The target is bL12, a protein of the large subunit of the bacterial ribosome.

Target sequence: MSNVNLDSIVDQLCSLTLMQSSELSKKLEEKLGISAASFLSAAPAAQSAPADDAVSKAAEQTDFNVVLSGFADNSKIAVIKEVRTITSLGLKEAKALVESCPKTIKEAVSKAEAEEIKEKLVAVGAKIDLE

The site takes in the target's N-terminal helices, a later helix bearing A58 and A59, and strands that carry the acidic D63, E107 and E131. The binder is an 81-residue minibinder that meets this surface with two helices, the first rich in arginine and the second largely hydrophobic.

Starting binder: SNSSRRRRRRRLMQRIDRLHRLNMRNLRRAARAIKREMRRQGGESEEAQMAALLKLLIVFIIYTKRLMKKVAKEMKEFAAQ

Predicted complex (target, then binder):
Amino acid sequence: MSNVNLDSIVDQLCSLTLMQSSELSKKLEEKLGISAASFLSAAPAAQSAPADDAVSKAAEQTDFNVVLSGFADNSKIAVIKEVRTITSLGLKEAKALVESCPKTIKEAVSKAEAEEIKEKLVAVGAKIDLE
Amino acid sequence: SNSSRRRRRRRLMQRIDRLHRLNMRNLRRAARAIKREMRRQGGESEEAQMAALLKLLIVFIIYTKRLMKKVAKEMKEFAAQ
């Protein structure tokens, strides 16, 4: 009788340090290469996802950080105005944020929102990285 | 100067921590999606549970590899300064 608790496994994976995650990832990659081949070979009709479509979809990054990495010298004021609109910060706070670049403007936003923010800021002369 | 180097290292650690936190958030969201799909496919069967676990582990590997590439880039840029 299988007793897999995905929530518990996720909690354990998310509690790892960066170094531990790297080490575990390498170990799993090695073992899954062997186990995955055995699993697919033993039960070809029991595929939960053909090829990699479900894994590819699940592996897409869903949340992004929007980072202001720079701006054109003559665009500082325009960038500050746009940052105010996007973050709803007051003028002093938005100015401080822009002057502190590289600085995260928003954390953990959807891909669509991140791209929209990037497009708006690049249009006014900002350099934006999505993480 | 000692204070300048300490400030640069602190900013590096903050960026790496930020990347790691985002990676954990993305993993939790992917896990929720995998669990929903498992439920739709008969979530108490041994095959559905094992498939969901395999997907979670593969996603963890992929996300960790992406994270380590981003961290390596940050460390290269820090060392080049």

All structures and binding effects described here come from computation, not measurement. Each variant is built on the baseline, the best design so far, and compared with it. Swaps always refer to binder positions.

## L22Q

In the first helix, binder L22 lies against target D63, F64, N65 and A108. Introducing L22Q is predicted to leave binding intact, so the baseline stays. The glutamine keeps only A108, and binder R25 and N26 loosen their hold on target D63, while binder K70 gains a salt bridge to it. That exchange may offset the lost packing.

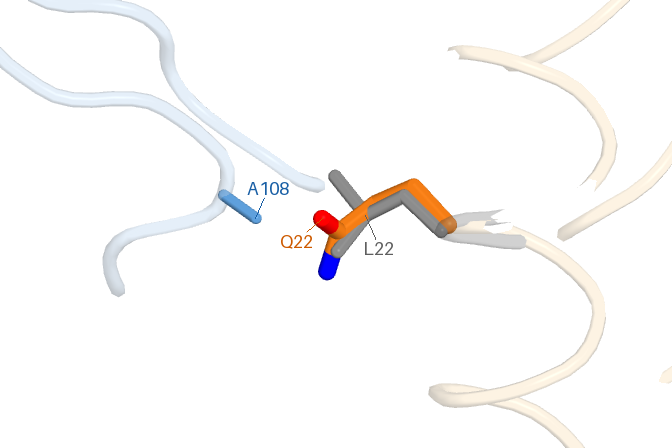
L22Q near target A108, with the old binder laid onto the new pose, the old side chain in gray, the new one in orange and target residues in blue. The close-ups each come from a single predicted structure, whose polar contacts are dashed; the discussion ignores those that don't recur across predictions.

## H20Y and L53I

Binder H20 hydrogen-bonds to the backbone of target L16 and touches T17 and L18. In the second helix, binder L53 covers target V4, L6 and I9. According to the prediction, this variant binds no differently from the baseline, and neither swap is kept. Tyrosine preserves the backbone bond and the L18 contact, while isoleucine reaches only I9. Binder L56 picks up target L6, perhaps compensating.

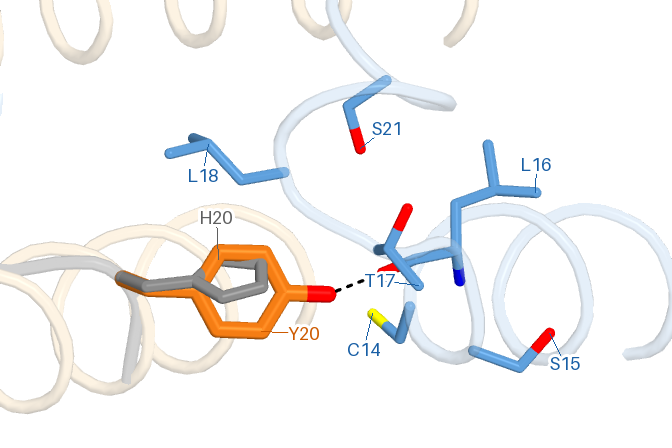
H20Y beside target L16, T17 and L18.

## A52V

Binder A52, in the second helix, only grazes target L6. With A52V in place, the modelled target is engaged about as well as before, and the baseline stands. Valine does reach L6, but binder M38 loses that same residue and binder L56 loses target I9. The extra bulk seems to redistribute packing without adding to it.

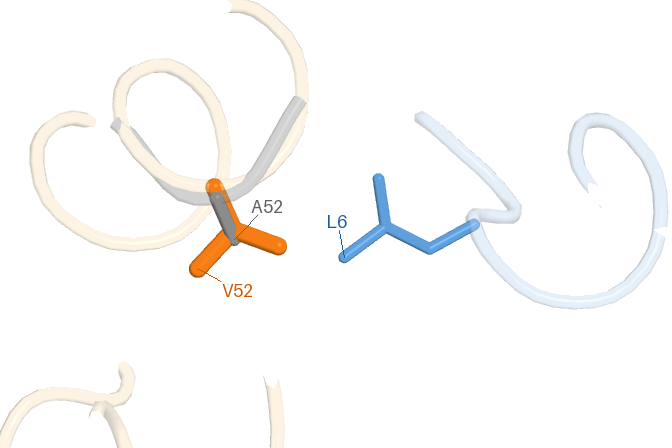
A52V next to target L6.

## Q49Y and L57W

Binder Q49 rests on target V4, and binder L57 on target L28. Together, Q49Y and L57W leave predicted binding where it was and are set aside. Tyrosine bonds to the V4 backbone and touches L6, while tryptophan spreads across target I9, L13, L28 and L32. Binder L53 and L54 give up I9 and L32, so the large ring may simply take over its neighbors' work.

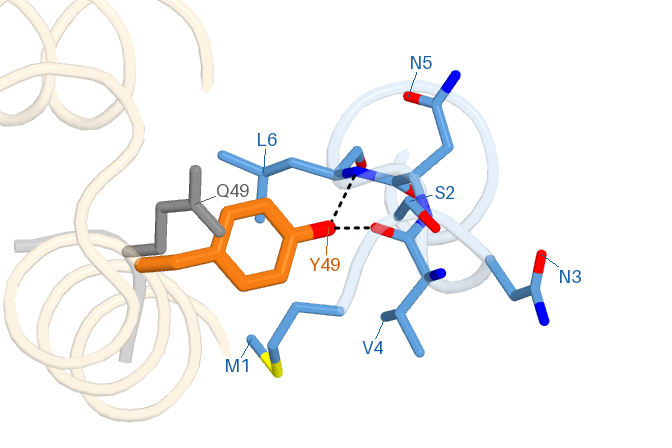
Q49Y along the target's N-terminus, including V4 and L6.

## R29K and A51I

Binder R29 forms a hydrogen bond with target T62 and a salt bridge with D63, whereas binder A51 has no lasting partner on the target. The variant shows essentially unchanged binding in the model and is not adopted. Lysine keeps the salt bridge but drops the T62 bond, and isoleucine finds no stable contact either. A positive charge facing D63 appears to be enough.

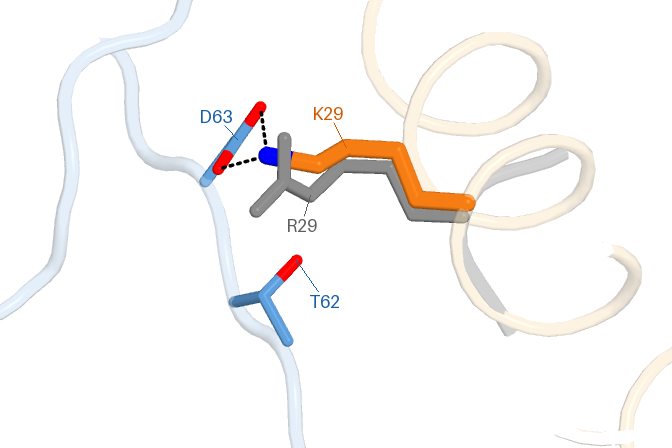
R29K with target T62 and D63.

## E46M and L56G

Binder E46 brushes target S2, and binder L56 sits against the hydrophobic I9, V10 and L13 of the target's first helix. Introducing E46M and L56G is predicted to lower binding sharply, and both are dropped. No reliable bound arrangement emerges, so new contacts cannot be read. Glycine is the likelier cause, since it removes a well-packed side chain and tends to destabilize helices, but neither swap is tested alone.

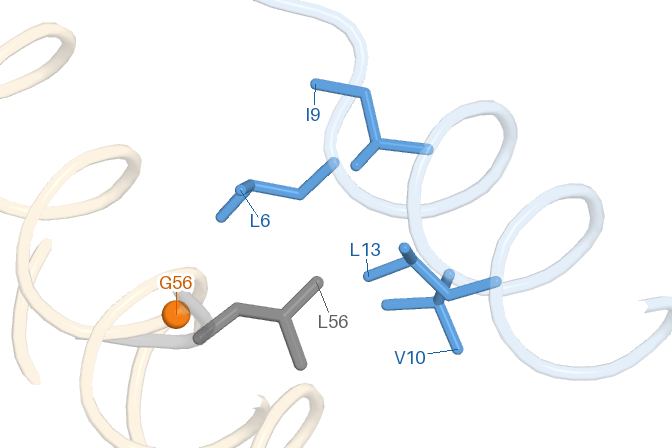
L56G with target L6, I9, V10 and L13.

## K55D and L67F

Along the second helix, binder K55 leans on target V55 and binder L67 on target L18. According to the prediction, this variant binds far worse than the baseline, which is retained. The binder shifts position, aspartate only skims target F39, and phenylalanine still meets L18. Binder R25 and N26 lose links to target D63, though the same losses are tolerated with L22Q. A short, charged aspartate may be a poor substitute for lysine's long aliphatic stem, or the ring may crowd L18; the pair cannot separate these explanations.

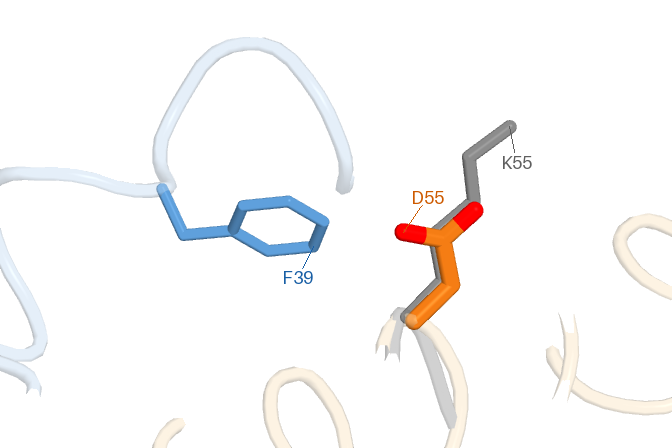
K55D near target F39, with the old binder laid onto the new pose.

## I61Y

Binder I61 contacts target L28 and E29 from the middle of the second helix. With I61Y in place, the target is predicted to be held about as well as by the baseline, so isoleucine stays. Tyrosine extends to target S25, I34, S35, A36 and F39 and hydrogen-bonds to E29 and the A36 backbone. It also leaves L28, and binder F60 loses target S25. The contacts do not clearly explain why this wider reach earns nothing.

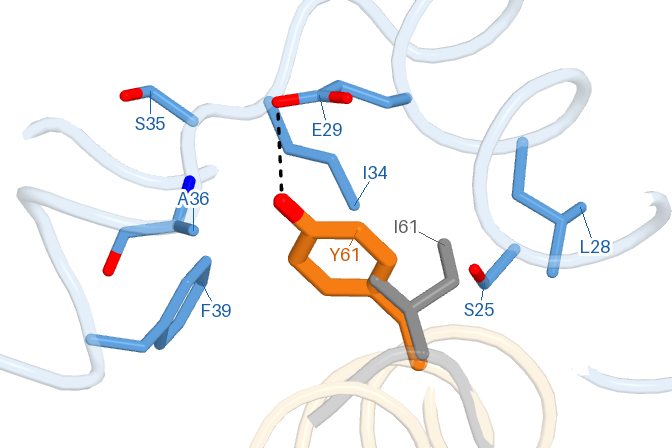
I61Y among target S25, L28, E29, I34, S35, A36 and F39.

## Q41S and Y63N

Binder Q41 makes no consistent contact with the target. Binder Y63 lies on target A59 and hydrogen-bonds to the backbone at A58 and E60. Placed in the baseline, Q41S and Y63N leave computed binding about level, and neither is carried forward. Serine remains unengaged, and asparagine loses both bonds and hardly reaches A59. The tyrosine's bonds may be worth little overall, although new contacts from binder N26 to the target T62 backbone and from binder I62 to target L40 could mask a cost.

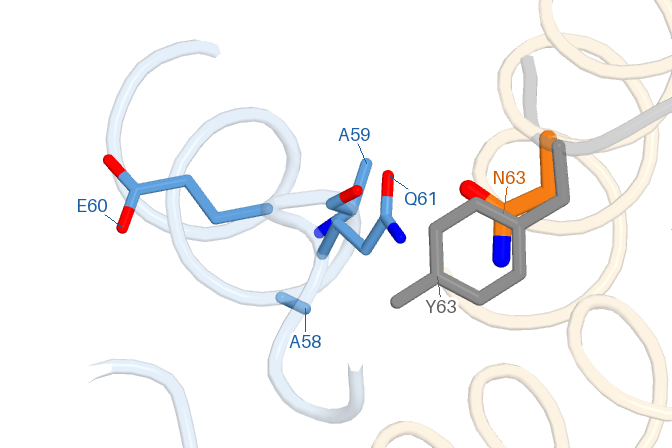
Y63N beside target A58, A59, E60 and Q61.

## A31M and V71I

Binder A31 faces target V10 from the first helix, and binder V71 faces target L18 from the second. The variant shows no real change in predicted binding, and the baseline holds. Methionine adds target L13, while isoleucine keeps L18. Binder L56 loses target I9 and L13, suggesting that the added bulk competes for surface already covered.

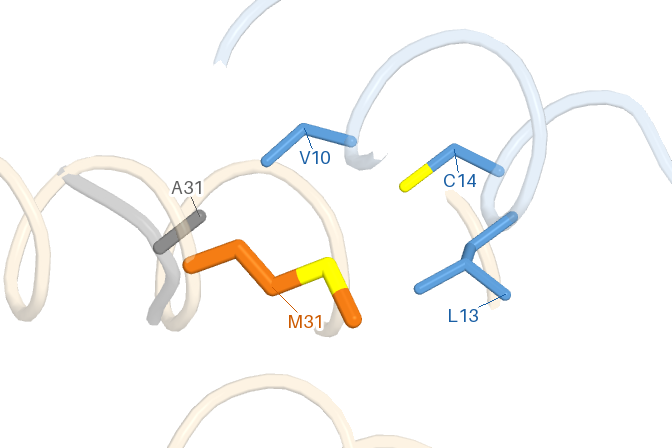
A31M with target V10, L13 and C14.

## F60E and K70E

Binder F60 nestles among target L13, S21, L24, S25 and L28, and binder K70 hydrogen-bonds to target Q61. Introducing F60E and K70E is expected to weaken binding greatly, and the pair is discarded. The model cannot place this binder with confidence. Burying a carboxylate among leucines would be costly, and a glutamate at position 70 could repel nearby target D63. Either or both may be responsible.

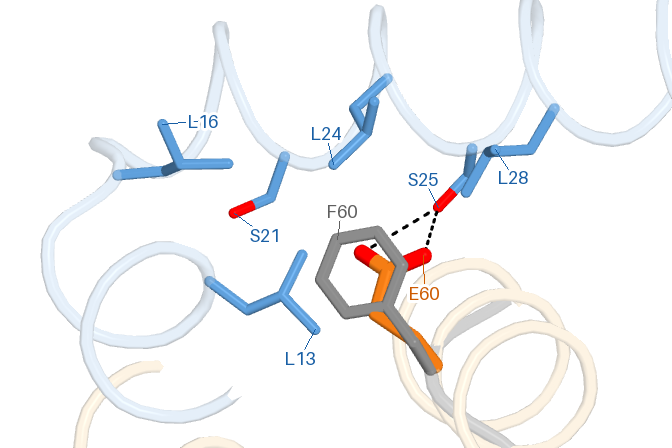
F60E with target L13, L16, S21, L24, S25 and L28.

## M50K

Binder M50, early in the second helix, makes only glancing contact with target V4. According to the prediction, the M50K variant binds much like the baseline, and it is not taken up. Lysine is just as loosely engaged, now near target M1. The position probably lies at the rim, where a charge can remain in water.

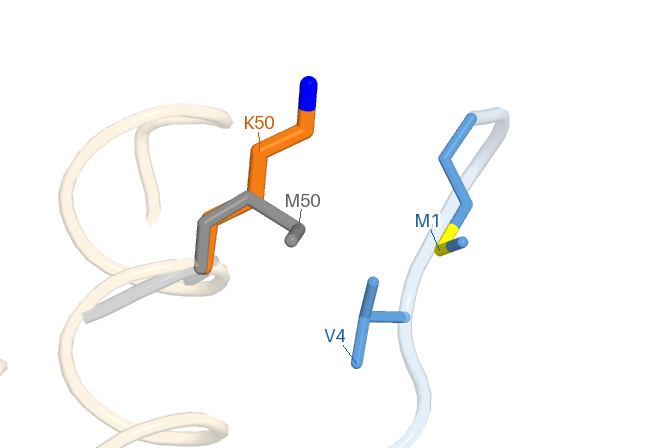
M50K near target M1 and V4.

## L19Y

Binder L19, in the first helix, rests against the target's C-terminal E131. With L19Y in place, modelled engagement matches the baseline, which is left as it is. Tyrosine touches the same residue and finds no new partner, so its ring and hydroxyl apparently have little to exploit here.

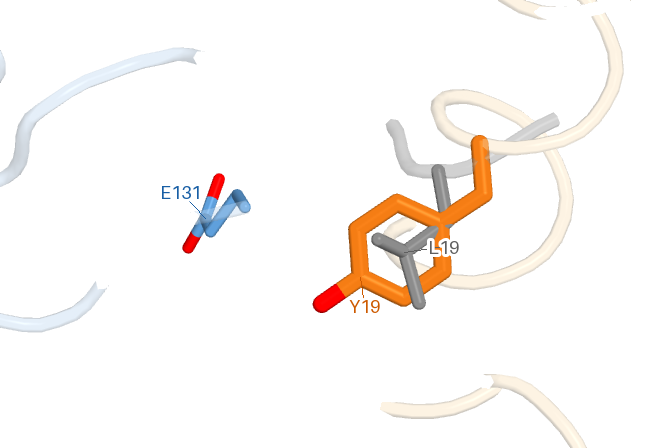
L19Y next to target E131.

## Y63F

This swap removes only the hydroxyl from binder Y63, which bonds to the target backbone at A58 and E60 while the ring covers A59. Y63F shifts predicted binding favorably and becomes the new baseline. Phenylalanine keeps A59 and gives up both bonds. Elsewhere, binder L22 gains target E131 and binder N26 bonds to the target T62 backbone.

The hydroxyl's bonds may not repay the cost of taking it out of water. The asparagine variant also loses them but brings no predicted gain, which suggests that the benefit depends on keeping a nonpolar ring over A59.

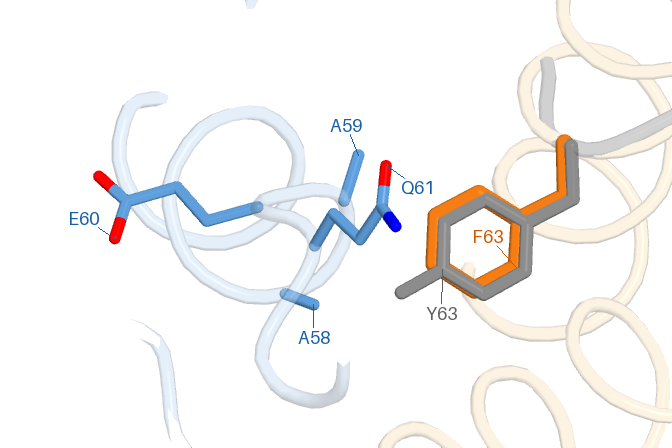
Y63F beside target A58, A59, E60 and Q61.

## R29K and E74L

In the new baseline, binder R29 touches target D63 and forms a salt bridge with it, while binder E74 sits near the like-charged target E131. The variant shows improved binding in the model, and both swaps join Y63F in the baseline. Lysine preserves the D63 contacts, and leucine scarcely meets E131. Binder R21 pairs with target E107, and binder R18 settles against E107 too, though close to the positive target K103.

Relief of repulsion at E131 is a plausible reason, particularly since R29K brings no predicted gain alongside A51I. Still, E74L is never tested alone, so the credit belongs to the pair.

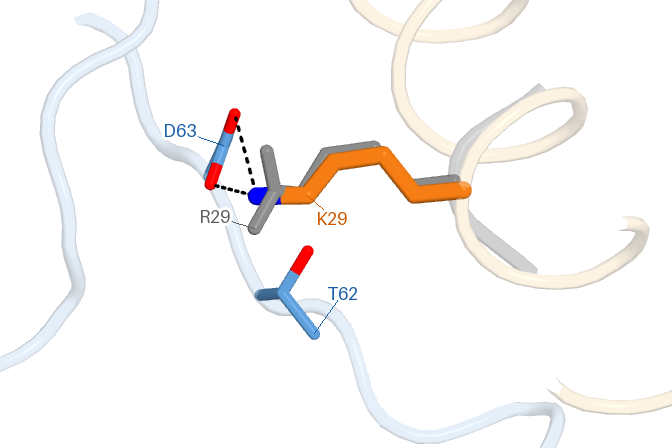
R29K with target T62 and D63.

## K35F and Q41R

Binder K35 makes a salt bridge with target D7, and binder Q41 has no regular partner. Introducing K35F and Q41R is predicted to leave binding about the same, so neither is kept. Phenylalanine exchanges the salt bridge for contact with target L6 and V10, and arginine stays unengaged. The ionic and hydrophobic options seem to be of similar value here.

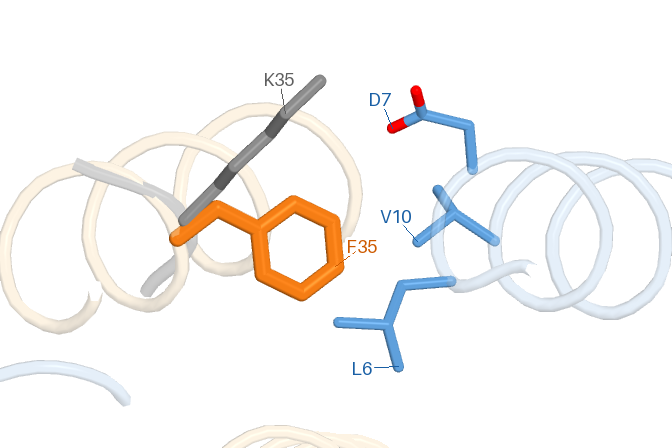
K35F with target L6, D7 and V10.

## The resulting design

The best design carries R29K, Y63F and E74L. It is predicted to bind far better than the starting binder, and its interface is modelled with confidence.

Final binder: SNSSRRRRRRRLMQRIDRLHRLNMRNLRKAARAIKREMRRQGGESEEAQMAALLKLLIVFIIFTKRLMKKVAKLMKEFAAQ

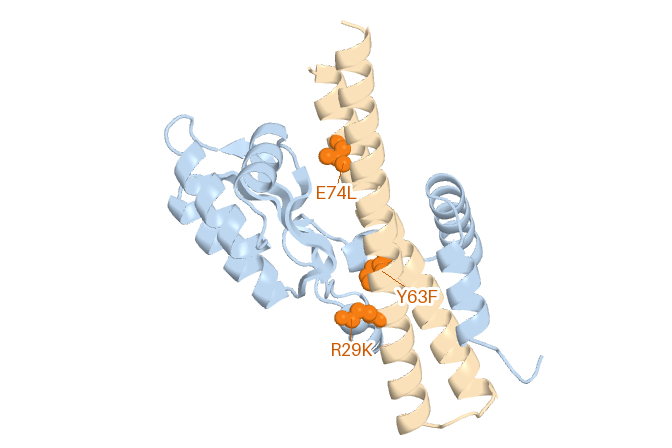
The whole final complex, with the target in pale blue, the binder in pale orange and side chains that differ from the start as orange spheres.

## What the target wants

The predictions favor a hydrophobic second helix laid against the target's N-terminal helices. Binder L56 covers target V10 and L13, F60 fits among target L13, L24 and L28, and L67, M68 and V71 gather around target L18. At binder position 63, phenylalanine over target A59 is preferred to tyrosine, the only gain traced to a single swap.

Around that core, the models favor positive side chains facing the target's acids. Binder R25 and K29 meet target D63, R18 and R21 meet E107, R15 meets E131, R28 meets D11, and K65 meets E29. The best design also has an uncharged residue at position 74, near target E131.

The changes to avoid are those in the large predicted losses: L56G with E46M, K55D with L67F, and F60E with K70E. Although each is a pair, together they argue for keeping the second helix well packed and free of new acidic residues. Extra bulk at binder positions 19, 31, 52, 57 and 61 is tolerated without predicted benefit, often just replacing a neighbor's contacts.